# Mutating a nanobody against a DUF86 domain-containing protein

The target was a DUF86 domain-containing protein from Gammaproteobacteria.

Target sequence: MNYQAYSTALLEQVNLHSRQLDMLGNKSSPLNQVEKTAIERSLQIIVEAAIGCSKQLARKLNLIDRTDAYQNIEQAASECGVDQDWLPQLKGAVGMRNAIVHDYLNLNWQLIEDVLKTHKYRIVARFVRLVCTKLVEPKIETWE

Starting nanobody, numbered sequentially rather than by an antibody scheme: EVQLVESGGGLVQAGGSLRLSCVASGIDYDLYLMAWYRQPPGNERDWVATIGLKGTKYADSVKGRFTVSRDNAKNTLYLQMNSLEPEDTATYYCWDALLRIWGQGTLVTVSS

Co-folded model of the target and the binder:
């Protein structure tokens, strides 16, 4: 019922935040505190989108909703046939999101800067699209 | 902003072939749940083919003649059109079913 609208809205948000990260990662001047806060929030949102759509896929497929965020991602990855080479990066993304949310006073900004410079957030965005594909796919088959 | 841009259309004689491209920009996704539609002059858009995780599905009128493929490294969706017939004359559109956006279209004219 709502998986098409959910997936469209989620992907629009992920794209918005990915483009913000691209822009901020390409700056030649040093990042100020407002920009750093925006980066942290964008990274959090993208990873939370991956966790959220993974839970939605588990519900759609009558699978167990895991209590661990990464276990939900790993389960969704299996259902979507995601390349196993992605899993270490997705696990690292969950760890980064946990650090942002729970350890913000001691956040290692060198790690965040590395994610930004190497575009590591992009594989999370690609994962969200694959999960949304699985959420919506049966309805596409009726386009005849 | 995500954009889809089709290219590769043109004039071709019946029996000929063309390969259409759809390039996606503004991008961090693989090209799943993408479709080709066509709009013959003076008619509504007709579904041509869809590519998803389960594979590719084609309209009966194009089965065996048209093939959809994608190159995710180039963010490009392709439509290989073989054995073209005058009734294949249309503007061809790329569609992203998840983002619900259309390309601008590319005109294919098949002469007898």
């Amino acid at each position: 019922m709502n998986y098409q609208a959910y997936s469209t809205a989620l992907l629009e948000q992920v794209n918005l935040h990915s483009r913000q990260l691209d822009m901020l990662g390409n700056k030649s001047s040093p990042l100020n505190q407002v920009e750093k806060t925006a980066i942290e929030r964008s990274l959090q949102i993208i990873v939370e989108a991956a966790i959220g759509c993974s839970k939605q896929l588990a519900r759609k497929l009558n699978l167990i909703d895991r209590t661990d965020a990464y276990q939900n991602i790993e389960q969704a990855a299996s259902e979507c046939g995601v390349d196993q080479d992605w899993l270490p990066q997705l696990k690292g993304a969950v760890g980064m999101r946990n650090a942002i949310v729970h350890d913000y006073l001691n956040l290692n900004w060198q790690l965040i800067e590395d994610v930004l410079k190497t575009h590591k957030y992009r594989i999370v965005a690609r994962f969200v699209r694959l999960v949304c594909t699985k959420l919506v796919e049966p309805k596409i088959e009726t386009w005849e | 902003e995500v954009q889809l841009v089709e290219s590769g259309g043109g004039l071709v004689q019946a029996g000929g072939s063309l390969r259409l491209s759809c390039v996606a920009s503004g991008i961090d996704y693989d090209l799943y749940l993408m479709a080709w539609y066509r709009q013959p002059p003076g008619n509504e858009r007709d579904w041509v083919a869809t590519i998803g995780l389960k594979g590719t599905k084609y309209a009966d009128s194009v089965k065996g003649r048209f093939t959809v493929s994608r190159d995710n490294a180039k963010n490009t969706l392709y439509l290989q059109m073989n054995s073209l017939e005058p009734e294949d004359t249309a503007t061809y559109y790329c569609w992203d079913a998840l983002l619900r956006i259309w390309g601008q279209g590319t005109l294919v004219t098949v002469s007898s």

All structures, and every verdict on whether a mutation helped, hurt or preserved binding, were computed rather than measured.

## 1. K57L/L99G

In the starting design, the first baseline, binder K57 in CDR2 hydrogen-bonded to the backbone of target E141, and L99 in CDR3 lay against target L11. Predicted affinity decreased sharply. L57 met target W143, G99 made no lasting contact, and the nanobody shifted on the target. Glycine probably cost hydrophobic contact and loosened the loop, but the two mutations were not separated.

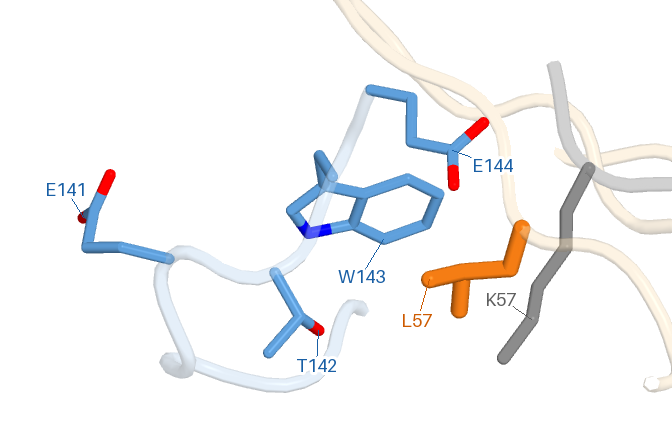
K57L beside target E141, T142, W143 and E144, with the old side chain gray, the new one orange and target residues blue. Only one of the repeated predictions is pictured each time, with dashes for its possible hydrogen bonds; the discussion ignores those that don't recur across predictions.

## 2. Y32I/K57Y

Binder Y32 in CDR1 touched target L130 and T133 and made a backbone hydrogen bond to R129, while binder K57 bonded to target E141. The modelled interaction got much weaker. I32 touched the same target residues without the hydrogen bond, and Y57 rested on target I140. Binder G26 and D28 also lost bonds to target R19 and S18, suggesting that CDR1 had been displaced.

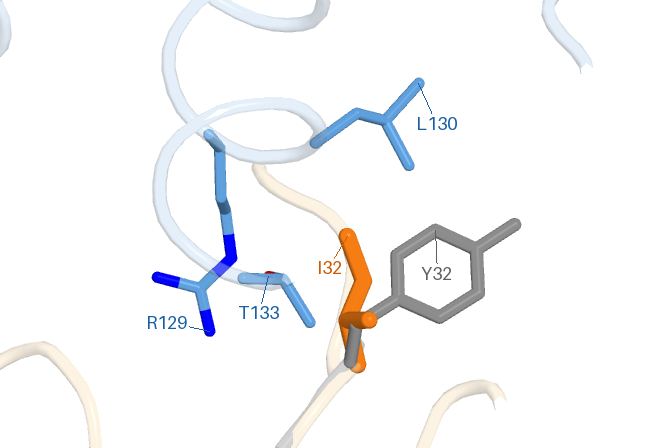
Y32I beside target R129, L130 and T133.

## 3. A35Y

Binder A35 in CDR1 had no persistent contact with the target. With tyrosine there, computed binding stayed about level, and the mutation was not kept. The ring only grazed target P138. New bonds to target E144 may have offset those lost at R129 and E137.

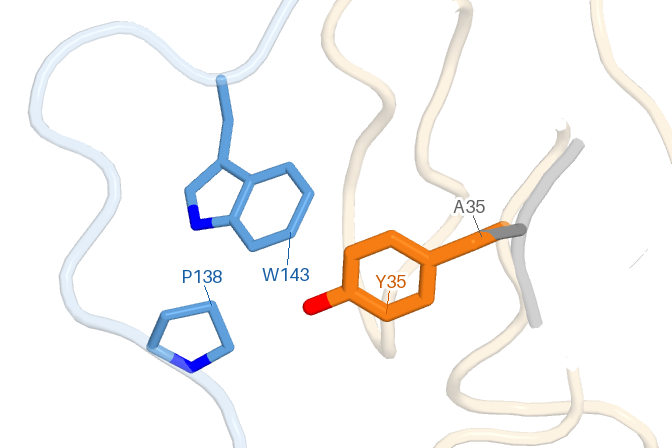
A35Y near target P138 and W143.

## 4. D28S/L33K

In CDR1, binder D28 hydrogen-bonded to target S18 and formed a salt bridge with R122, though it sat near the like charge of D22. Binder L33 leaned on target V136 and E137. By the model, this candidate was far less likely to bind. It could not be placed reliably on the target, leaving no contacts to explain the result.

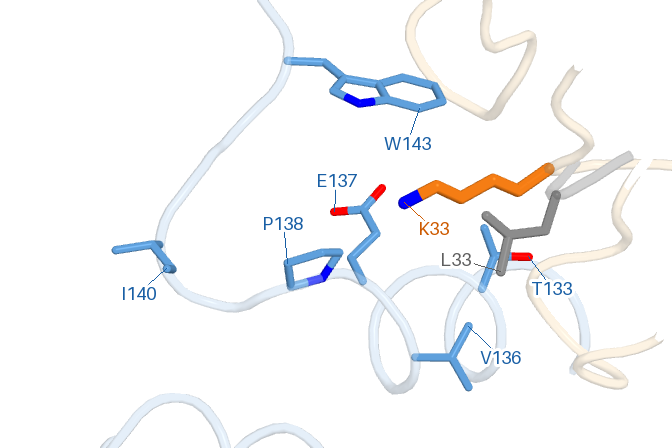
L33K with target T133, V136, E137, P138, I140 and W143.

## 5. L99Y

This candidate changed only binder L99, the partner of target L11. The mutation was predicted to be very harmful. Y99 left L11 and merely brushed target N15 and R129, while CDR1 lost hydrogen bonds to target S18, R19 and R129. The site seemed to suit leucine's aliphatic shape better than a long aromatic with a polar tip.

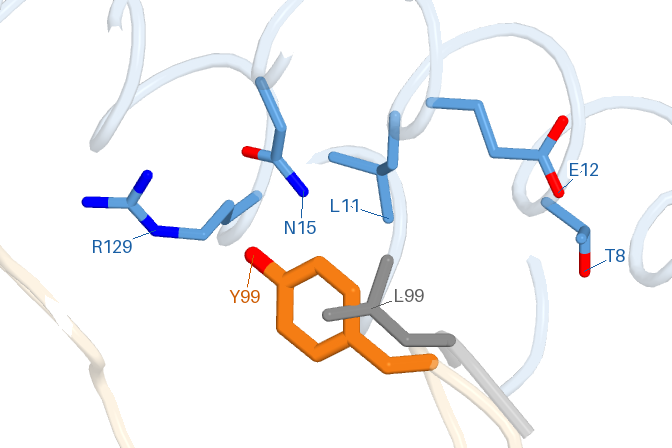
L99Y among target T8, L11, E12, N15 and R129.

## 6. A97I

Binder A97 in CDR3 made a backbone hydrogen bond to target Q4. Predicted affinity increased with isoleucine, and this candidate became the baseline. I97 kept the same bond, and the changes came elsewhere. Binder L53 reached target L130, and binder T56 and K63 gained a backbone hydrogen bond and a salt bridge, respectively, with target E144. Binder K54 and K57 lost their hydrogen bonds. The branched side chain may have steadied CDR3, but its own contacts did not explain the gain.

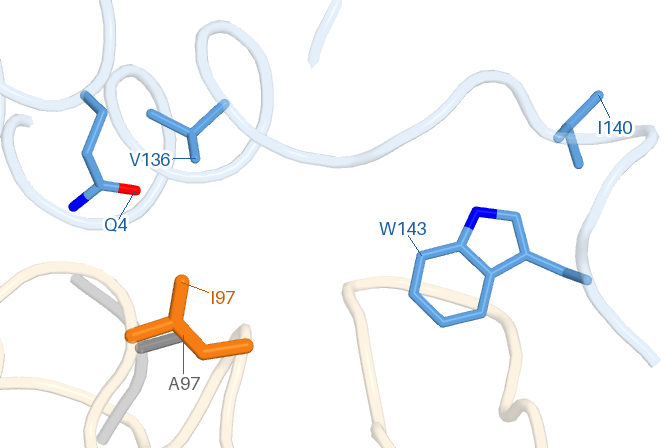
A97I with target Q4, V136, I140 and W143.

## 7. L33R/G52A

In the new baseline, binder L33 lay across target T133, V136 and E137, and G52 in CDR2 skimmed target E137 and W143. Computed binding went down steeply. R33 kept T133 and V136 but lost E137 despite their opposite charges, and A52 had no regular partner. A long, charged side chain may have fitted poorly beside V136, or CDR2 may have needed glycine's flexibility.

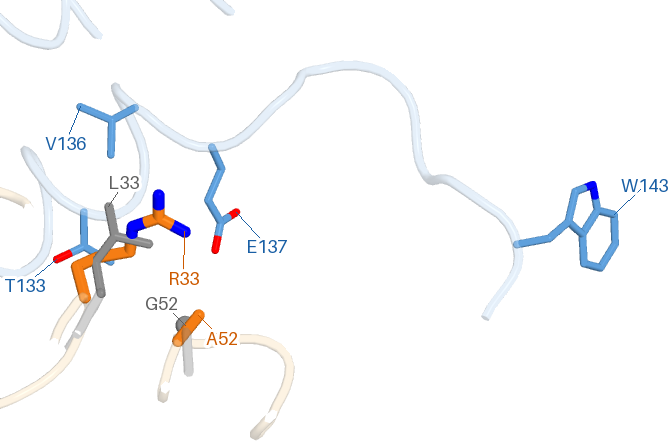
L33R/G52A beside target T133, V136, E137 and W143.

## 8. Y32D/I97V

Binder Y32 contacted target R129, L130 and T133, and binder I97 bonded to target Q4. The pair of mutations was predicted to be roughly harmless, and the baseline stood. D32 retained only T133, while V97 preserved the backbone bond. The tyrosine ring appeared dispensable in this combination, and valine, branched like isoleucine, plausibly filled the same role.

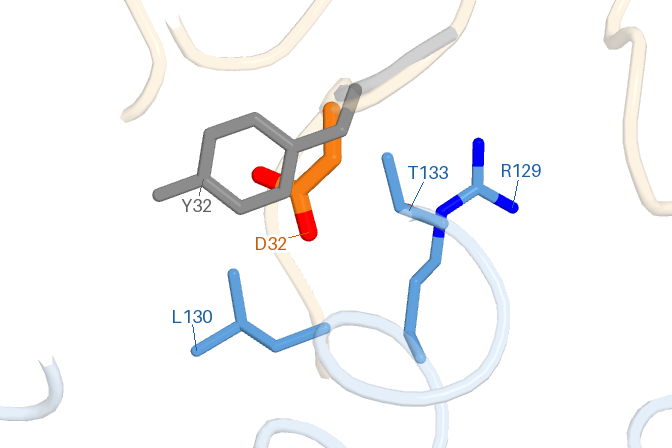
Y32D beside target R129, L130 and T133.

## 9. L98I

Binder L98 in CDR3 nestled among target L11, R129, C132, T133 and V136, with a backbone hydrogen bond to T8. The modelled interaction hardly changed, so the candidate was set aside. I98 added a backbone bond to target Q4 and contact with S7, but gave up L11 and V136. For a hydrophobic side chain of the same size, this looked like an even trade.

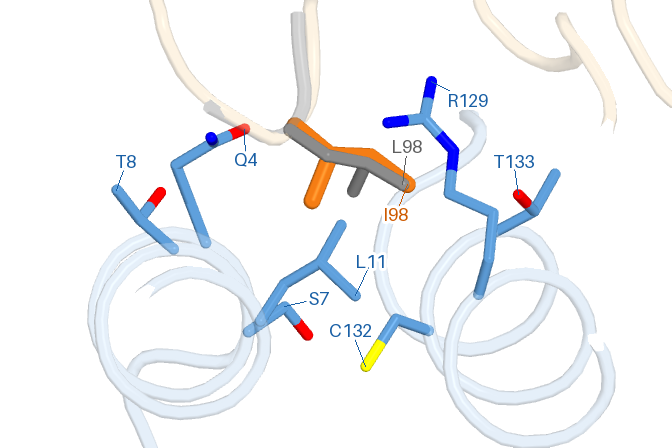
L98I among target Q4, S7, T8, L11, R129, C132 and T133.

## 10. T50D/Y58V

In CDR2, binder T50 rested against target W143, and binder Y58 against target E144. Predicted affinity decreased. D50 still touched W143, but V58 fell out of contact, and binder Y32 lost its bond to target R129. Either the added negative charge near the target's acidic tail or the shorter reach of valine could have been responsible.

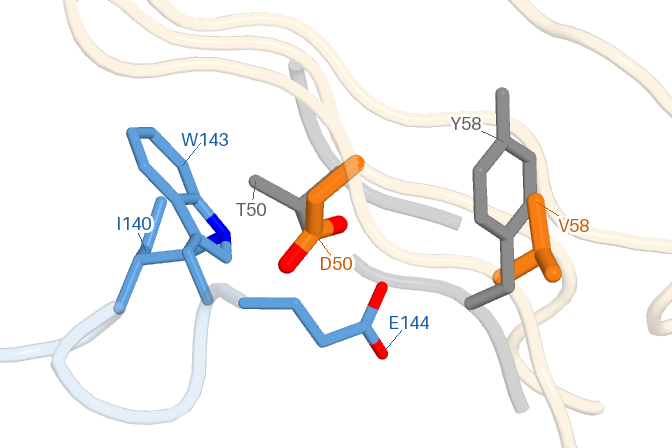
T50D/Y58V near target I140, W143 and E144.

## 11. D28F/L98I

In the baseline, binder D28 formed salt bridges with target R19 and R122 and a hydrogen bond with S18, close to the acidic D22. Binder L98 sat between the target helices carrying L11 and T133. Computed binding went up, and both mutations joined A97I in the baseline.

F28 spread over target N15, S18, R19 and D22. I98 made its contacts from candidate 9 and also touched target L11. Since L98I alone had been neutral, D28F probably drove the gain, alone or in cooperation with it. Covering the helix with a ring and removing the repulsion from D22 apparently outweighed the lost salt bridges.

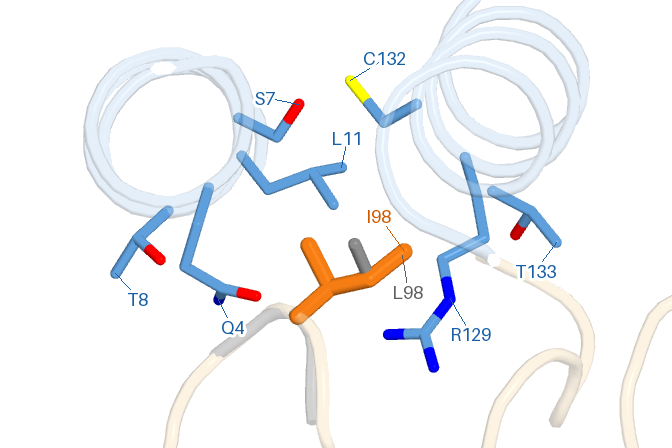
L98I, made here with D28F, among target Q4, S7, T8, L11, R129, C132 and T133.

## 12. Y58H

Binder Y58 now made only glancing contact with target E144. Histidine left predicted affinity about where it was and was not carried forward. H58 lay against E144 and hydrogen-bonded to it. Such bonds at the end of a chain may have added little because water competes for them.

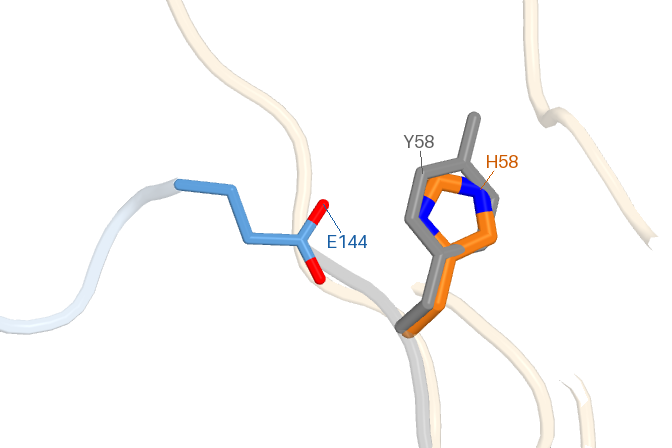
Y58H beside target E144.

## 13. L33T/I97T

Binder L33 covered target T133, V136 and E137, and binder I97 held its backbone bond to target Q4. The modelled interaction got weaker. T33 hydrogen-bonded to T133 and E137 but lost V136, while T97 kept the Q4 bond. The new polar contacts evidently did not repay the loss of hydrophobic bulk at one or both positions.

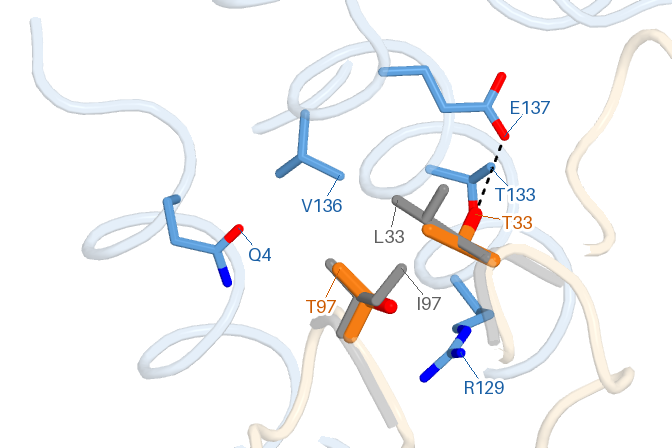
L33T/I97T with target Q4, R129, T133, V136 and E137.

## 14. Y29R/I98V

Binder Y29 in CDR1 pressed against target L11, N15 and R129, and the side chain of binder I98 touched target S7, L11, R129, C132 and T133. The model rated this candidate less likely to bind. R29 found no stable partner. V98 kept its backbone bonds and gained target V136, but lost S7, L11 and R129. Both mutations withdrew contact from L11 and R129, a plausible cause, and R129 may also have repelled the new arginine.

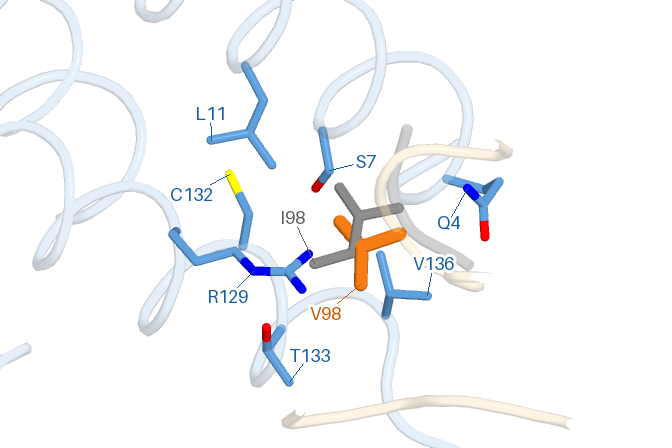
I98V among target Q4, S7, L11, R129, C132, T133 and V136.

## 15. F28W/Y29W

Binder F28 lay over target N15, S18, R19 and D22, and binder Y29 over target L11, N15 and R129. With both rings enlarged, computed binding went down. The tryptophans kept all those partners, W28 adding target R122 and W29 adding target A125 and R126. The contacts did not account for the decline, though adjacent bulky rings may have strained the loop.

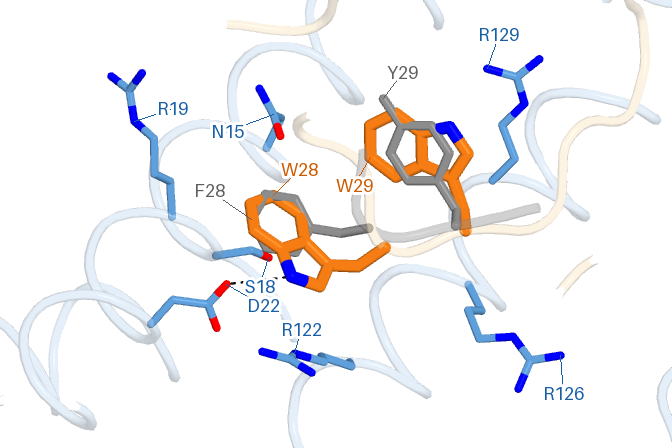
F28W/Y29W with target N15, S18, R19, D22, R122, R126 and R129.

## 16. D96N

Binder D96 in CDR3 formed a salt bridge with target R129. Its replacement was predicted to be severely harmful. N96 made no sustained contact. Binder D30 paired with R129 instead, while binder Y29 and I98 lost touch with that arginine. Because asparagine is nearly the size of aspartate, the charge was probably what mattered, perhaps by holding R129 in place for its other partners.

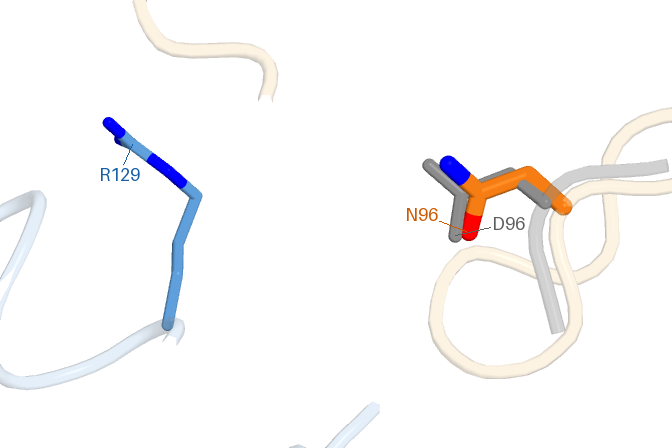
D96N beside target R129.

## The final design and what the predictions favored

The best design was candidate 11, carrying D28F/A97I/L98I, with predicted affinity far above that of the start.

Final sequence: EVQLVESGGGLVQAGGSLRLSCVASGIFYDLYLMAWYRQPPGNERDWVATIGLKGTKYADSVKGRFTVSRDNAKNTLYLQMNSLEPEDTATYYCWDIILRIWGQGTLVTVSS

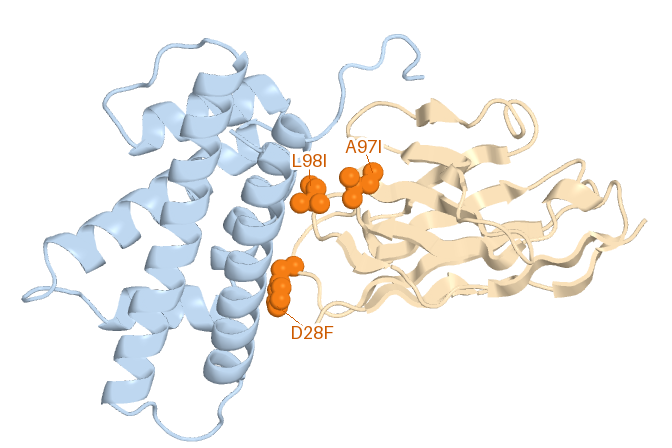
The final complex, with the target pale blue, the binder pale orange and the side chains changed by D28F/A97I/L98I as orange spheres.

The predictions favored a binder that covered the target's helices with CDR1 and CDR3 and offered target R129 a negative charge from position 96. Beside that aspartate, they favored aliphatic side chains: isoleucine or perhaps valine at 97, isoleucine or leucine at 98, and leucine at 99 against target L11. In CDR1, the preferred set was phenylalanine at 28, tyrosine at 29 and leucine at 33, with D30 paired to target R126. Binder T50 and K57 met target W143, while binder positions 32, 35 and 58 each tolerated some change.

The clearest things to avoid, by the model, were neutralizing binder D96 and putting tyrosine at 99. Paired mutations, where blame was less certain, also argued against polar or charged residues at 33, tryptophans at both 28 and 29, arginine at 29 with valine at 98, aspartate at 50 with valine at 58, and replacing binder K57.